The target is the bacterial small ribosomal subunit protein uS8.
Target sequence: MSVTDPIADLLTRIRNAYGAMHSTVTVSPSRMREALLHILDEEGYISGFSKDGDNIVVDLKYHENKAVVAGLKRVSKPGRRIYVGVKSIPSVQNGLGICILSTSRGILEGKKAAEIGVGGELLCEIW
Starting binder: GSGGGEYGEFKSAEEIYEKAKKLLEEGKMAEGLVEPRLYSFFKKQNPNKSEEELEEEFAEERERFREFLKELREEKAAQ

Predicted starting complex, target first:
Amino acid sequence: MSVTDPIADLLTRIRNAYGAMHSTVTVSPSRMREALLHILDEEGYISGFSKDGDNIVVDLKYHENKAVVAGLKRVSKPGRRIYVGVKSIPSVQNGLGICILSTSRGILEGKKAAEIGVGGELLCEIW
Amino acid sequence: GSGGGEYGEFKSAEEIYEKAKKLLEEGKMAEGLVEPRLYSFFKKQNPNKSEEELEEEFAEERERFREFLKELREEKAAQ
């Protein structure tokens, strides 16, 4: 079965797993998925992830039995790509959330991309 | 004023608390994200301190965060 939008699929699996209060969620590996998960881990939205055979197991994060993720939004899609320049990188939820960009310097969180002065494809927003 | 108009960093822990309170009241932020954002800011303000020094010093901020949540919850209960 092919997945038309692997990023949207990843975000949906995480959203659904948090909604069901699961401790983990299993996803298929790819360089893009790992890059996004690494940023989510760094920014405090998951507890970590690891490879288990041919899969990635994502450890979901909760505080006092509540998910640490309030929302996730897929922005750029294969059928309608959205690009932003450095001055147009959005500030998600007053700077307390994040966005993730695909840039010439790799997959970057929005504040990091702005810091080094690059824009790119606006992949998603998390808060 | 135009403070914080540039994409980037928070100017103070007070700014983080102020913005977090508004988002928490609107249901657009999880309580569990506030402390990580405070710690990240604290670490950035103290680049030359050891992890032990940071943890010890952040203990005071952690108590302030705990008080912040208590007050927020009491305000919601009084409504």
Nobody has measured binding here: every structure and every effect described below is computed by a structure prediction model.

Take the binder's first helix, where K19 packs against the target's N94 and L23 packs against Q93 and L96. What happens if one variant carries both K19→P and L23→Y?

Result: predicted affinity decreases sharply, and the starting design remains the incumbent. The model no longer settles on a dependable placement for either new residue. Proline disrupts helices, which probably hurts in the middle of one, but the two mutations came together and their shares can't be separated.

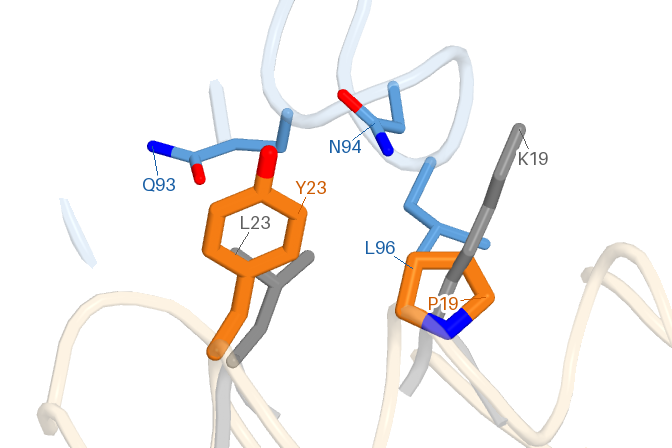
Binder mutation L23→Y, with the old side chain in gray, the new one in orange and target residues Q93, N94 and L96 in blue. Each close-up shows one of several predicted models, with close polar atoms joined by dashes; some don't hold up in repeat predictions, and the text doesn't count them.

Now consider two sites further along. A30, in the loop after helix 1, packs against the target's V68; P36, in helix 2, makes only slight contact with the target's K61. What does a variant with A30→S and P36→E do?

Result: it outperforms the incumbent in silico and replaces it, so both mutations are carried forward. S30 still packs against V68 and its side chain now hydrogen-bonds to that residue's backbone, while E36 forms a salt bridge with K61. A small polar group beside exposed backbone and a negative charge beside a lysine are both plausible gains, though the pair was never split. Nearby, K19's backbone picks up a hydrogen bond to N94, and R73 gives up its salt bridge with E64.

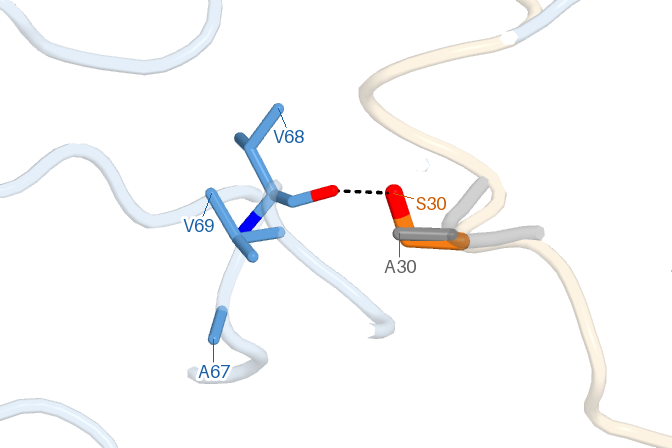
Binder mutation A30→S beside target residues A67, V68 and V69.

Move to the binder's N-terminal loop. In the incumbent, Y7 packs against the target's I89, P90, S91, G110, K111 and A114, and its side chain hydrogen-bonds to the backbone of G110 and K111. I16, in helix 1, only grazes L96. How does the variant Y7→L with I16→P fare?

Result: it is predicted to bind far more weakly, and the incumbent stays. Neither new residue is placed reliably. Leucine can't replace tyrosine's hydrogen bonds and proline suits a helix poorly, so either mutation could be responsible.

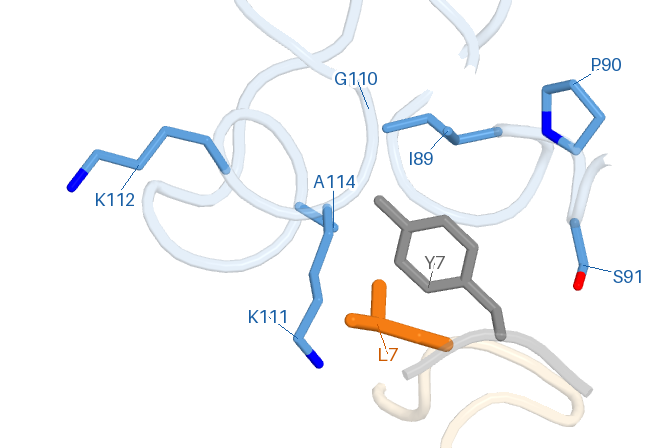
Binder mutation Y7→L near target residues I89, P90, S91, G110, K111, K112 and A114.

One residue earlier in that loop sits E6, which has only glancing contact with the target's S91 and N94. Does removing its charge and most of its side chain, with E6→A, matter?

Result: predicted affinity is essentially unchanged, and the incumbent stays. A6 has no lasting contact with the target. The likely reason is simple: the glutamate had little to lose.

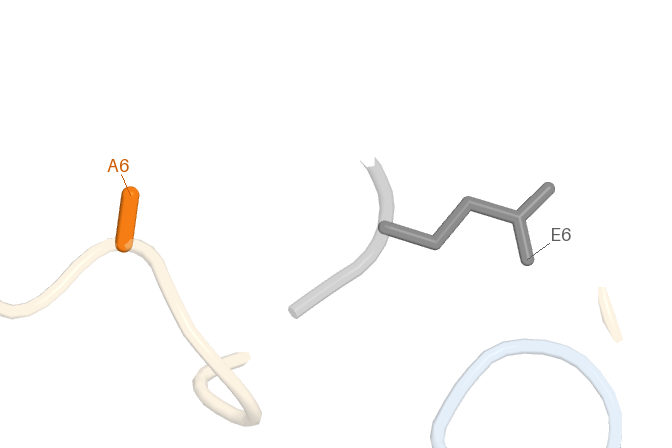
Binder mutation E6→A, with no target residue close enough to be drawn.

Next, helix 2. R37 forms a salt bridge with the target's E43, hydrogen-bonds to Y45 and to the backbone of E43 and L96, and packs against L96. S2, near the binder's N-terminus, has no steady contact with the target. What if both become tryptophan, S2→W and R37→W?

Result: the variant underperforms badly in silico, and the incumbent stays. The model finds no reliable position for either tryptophan. A neutral aromatic ring can't form a salt bridge with E43, which probably accounts for part of the loss, though S2→W may contribute too.

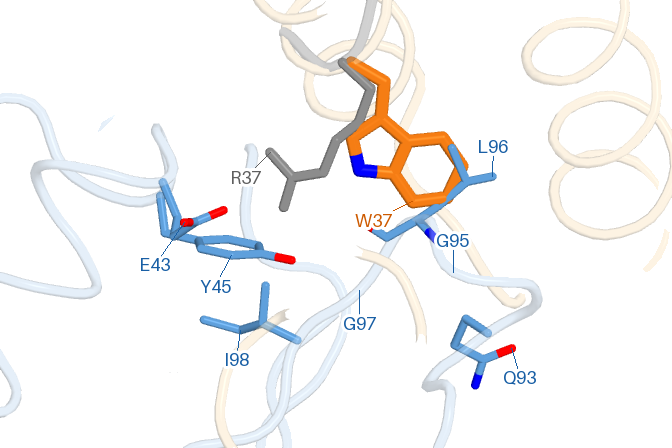
Binder mutation R37→W near target residues E43, Y45, Q93, G95, L96, G97 and I98.

Return to I16 in helix 1, whose only link to the target is that slight touch on L96. What does I16→Y do by itself?

Result: predicted affinity falls steeply, and the incumbent stays. Y16 has no dependable placement. So slight a contact doesn't explain so large a loss; the bulkier, more polar side chain may instead disturb the binder's own packing.

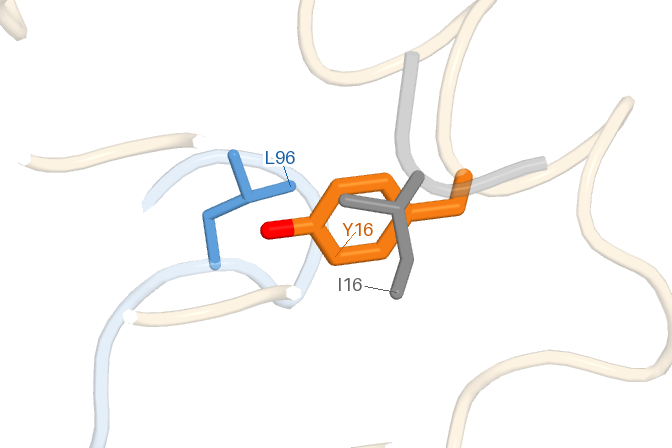
Binder mutation I16→Y near target residue L96.

What if E6 becomes a larger, nonpolar residue, E6→M, while E31→H is made in helix 2? E6 still has only glancing contact with S91 and N94, and E31 sits close to the target's E64, a like charge.

Result: the variant and the incumbent are predicted to bind about equally well, so the incumbent stays. M6 finds no steady partner, H31 only brushes the target's H63, and Y7 no longer packs against G110. Relieving the repulsion at E31 may count for little when nothing substantial replaces it.

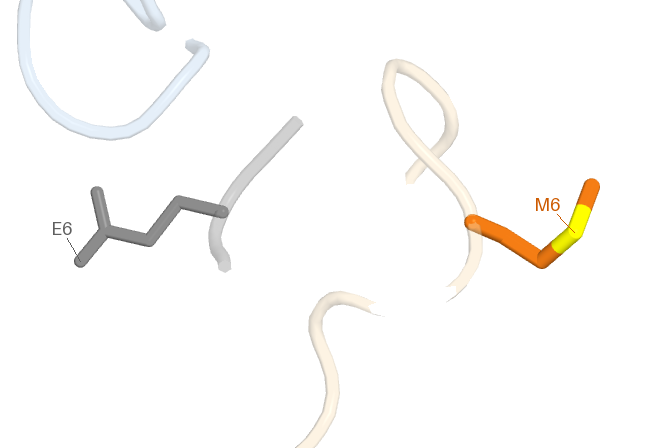
Binder mutation E6→M, with no target residue close enough to be drawn.

Consider S30 again, with its side-chain hydrogen bond to the backbone of V68 and its packing there, together with K19, which packs against N94 and hydrogen-bonds to it through its own backbone. What follows from K19→T and S30→V?

Result: predicted affinity drops by a wide margin, and the incumbent stays. The whole binder shifts on the target. T19 still packs against N94 but without the backbone hydrogen bond, and V30 packs against L96 instead of V68. Valine has no hydroxyl with which to replace serine's hydrogen bond, a probable part of the cost, but K19→T is not excluded.

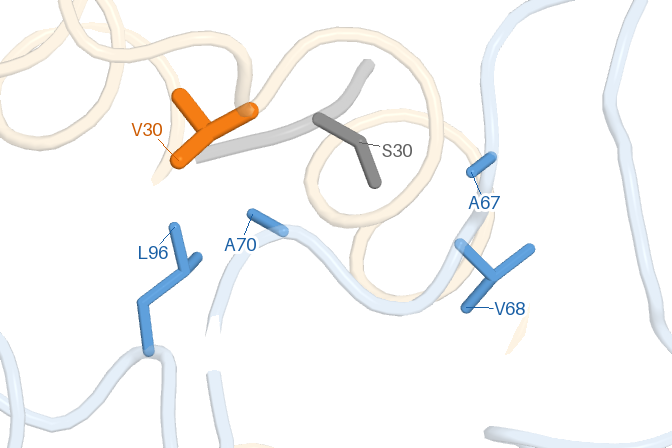
Binder mutation S30→V near target residues A67, V68, A70 and L96.

In the N-terminal loop, F10 packs against the target's G95 and L96, while S2 still has no steady contact. How does the variant S2→M with F10→Q compare?

Result: it is predicted to bind much more weakly, and the incumbent stays. The binder shifts, neither new residue holds a steady contact, and Y7 loses its packing against I89, S91 and G110. Trading a large aromatic ring for a polar side chain beside L96 is a likely cause, with the caveat that S2→M came along.

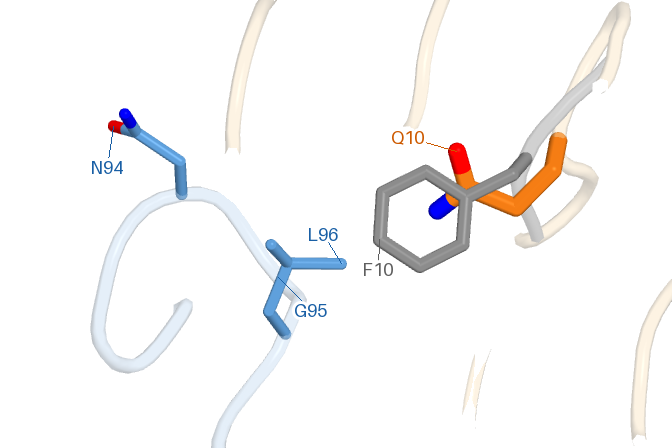
Binder mutation F10→Q near target residues N94, G95 and L96.

Would nonpolar replacements serve better? F10→M is paired with L23→I; F10 packs against G95 and L96 as before, and L23 now packs against Q93 and N94.

Result: this variant also falls far behind the incumbent in silico, and the incumbent stays. Neither residue is placed reliably. Keeping both sites nonpolar is evidently not enough here, so shape may matter as well, but the pair doesn't show at which site.

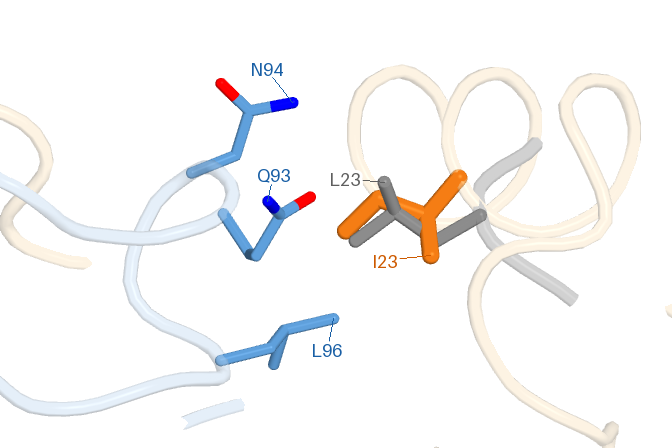
Binder mutation L23→I near target residues Q93, N94 and L96.

Beside S30 in the loop lies M29, which packs against the target's Q93, L96 and W127. What does M29→I do?

Result: it is predicted to bind more tightly and becomes the new incumbent. I29 packs against the same three residues, so its own contacts don't explain the gain. Isoleucine is stiffer than methionine and may lose less freedom on binding. Elsewhere, L33 gains packing against W127, while Y7 drops its contacts with S91, G110 and K111.

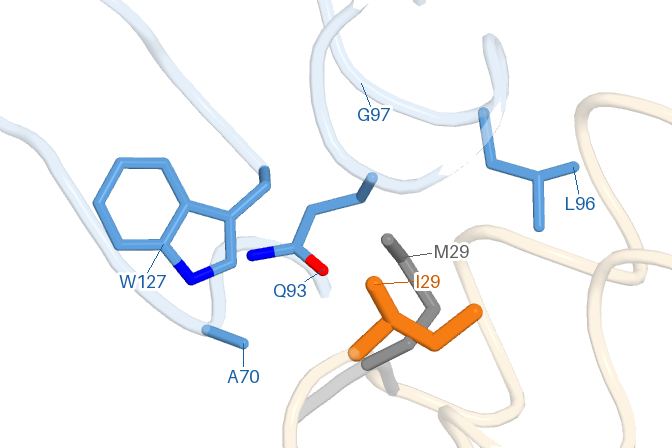
Binder mutation M29→I near target residues A70, Q93, L96, G97 and W127.

Y7 now has a smaller role: it packs against I89 and A114, and its side chain hydrogen-bonds to the backbone of I89. What if the ring goes, with Y7→N?

Result: predicted affinity barely moves, and the incumbent stays. N7 makes only slight contact with I89, K111 and A114. The tyrosine's remaining contacts seem to add little to the prediction in this context.

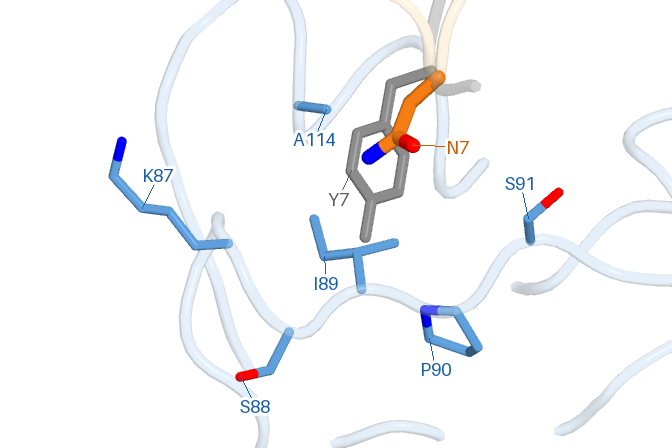
Binder mutation Y7→N near target residues K87, S88, I89, P90, S91 and A114.

In helix 1, A20 only just reaches the target's L96. Could a longer nonpolar side chain, A20→M, make more of that spot?

Result: the variant underperforms heavily in silico, and the incumbent stays. M20 touches L96 as lightly as alanine did, so the contacts leave the loss unexplained. The added bulk may crowd its surroundings.

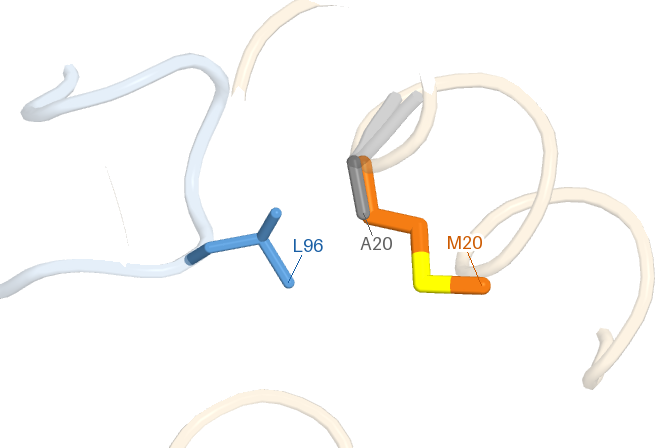
Binder mutation A20→M near target residue L96.

S40, in helix 2, has no steady contact with the target, though acidic residues lie nearby. What does S40→R bring?

Result: predicted affinity holds level, and the incumbent stays. Yet R40 gains a salt bridge with the target's E43, packs against it, and hydrogen-bonds to the backbone of E42. Since R37 already pairs with E43, a second positive charge may be largely redundant.

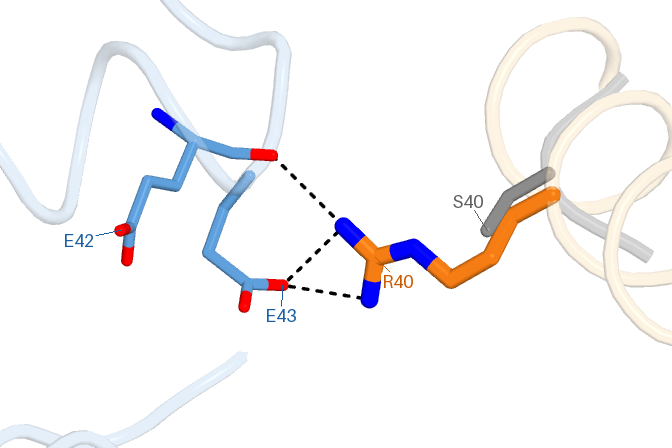
Binder mutation S40→R near target residues E42 and E43.

The incumbent has changed since E6→A was first tried. E6 now only grazes S91. Does the same mutation behave differently?

Result: no clear change in predicted affinity, and the incumbent stays. A6 brushes K111 instead, one marginal contact for another.

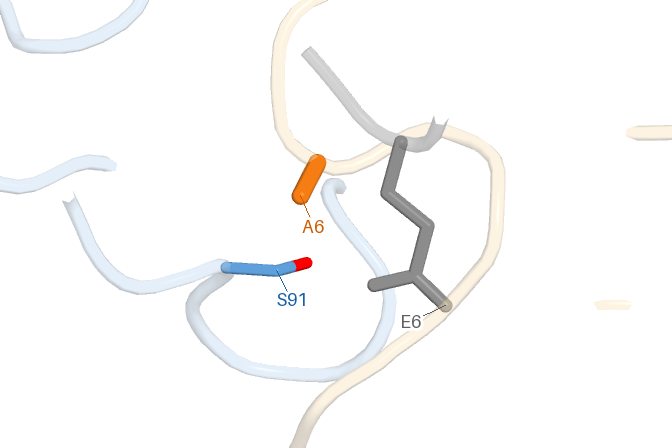
Binder mutation E6→A near target residue S91.

What if Y7→N is combined with E15→D in helix 1? Y7 has its packing against I89 and A114 and its hydrogen bond to the backbone of I89; E15 has no steady contact.

Result: the variant matches the incumbent in silico, which stays. Neither N7 nor D15 keeps a steady contact with the target. E15→D preserves the charge, and its distance from the interface fits the flat outcome.

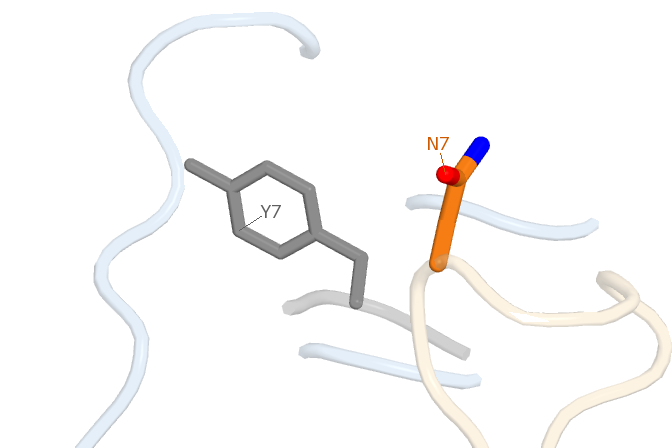
Binder mutation Y7→N, with no target residue close enough to be drawn.

Finally, S2, still without steady contact near the N-terminus, is changed alone: what does S2→N do?

Result: predicted affinity stays about where it was, and so does the incumbent. N2 has no steady contact either, so one small polar residue has replaced another away from the interface.

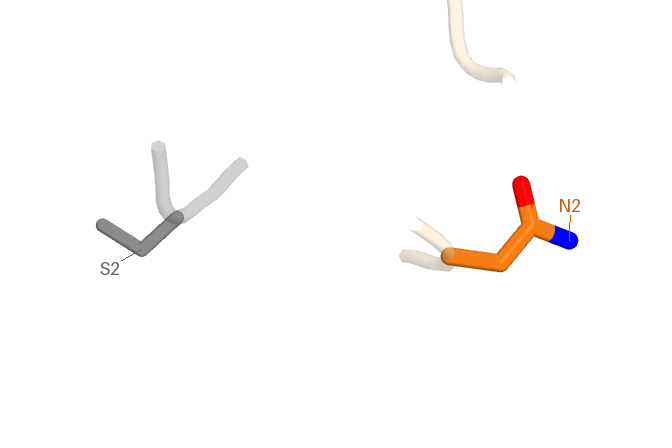
Binder mutation S2→N, with no target residue close enough to be drawn.

The overall best is therefore the starting binder plus A30→S, P36→E and M29→I, and it is predicted to bind far more tightly than the start.
Final binder: GSGGGEYGEFKSAEEIYEKAKKLLEEGKISEGLVEERLYSFFKKQNPNKSEEELEEEFAEERERFREFLKELREEKAAQ

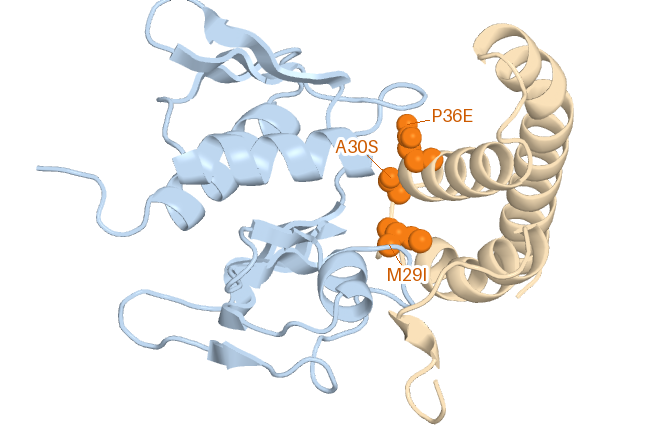
The whole final complex, with the target in pale blue, the binder in pale orange and the side chains that differ from the start as orange spheres.

What, then, does this target want from a binder? The predictions favor a nonpolar surface over the target's Q93 to L96 stretch and W127, supplied by F10, L23, I29 and L33. I29 has the clearest support, since M29→I was tested alone. Changes at F10 and L23 always came with another mutation, so keeping phenylalanine and leucine there is sensible but less certain.

Around that patch, the predictions favor matched polar partners: a small hydroxyl side chain at position 30 for the backbone of V68, a negative charge at 36 for K61, and a positive charge at 37 for E43. Each rests on paired mutations. More charge is not automatically better, as S40→R shows.

Helix 1 calls for restraint. I16 and A20 hardly touch the target, yet I16→Y and A20→M each bring a large predicted loss alone, so added bulk there is best avoided. Proline at 16 or 19 also appears only in variants that fare far worse, though never by itself.

Positions 2 and 6 look more forgiving: S2→N and E6→A leave the prediction nearly flat. So does Y7→N in the later incumbent, although Y7→L appeared in a much weaker variant alongside I16→P. A visible contact, then, is a reason to test a residue, not proof that it matters.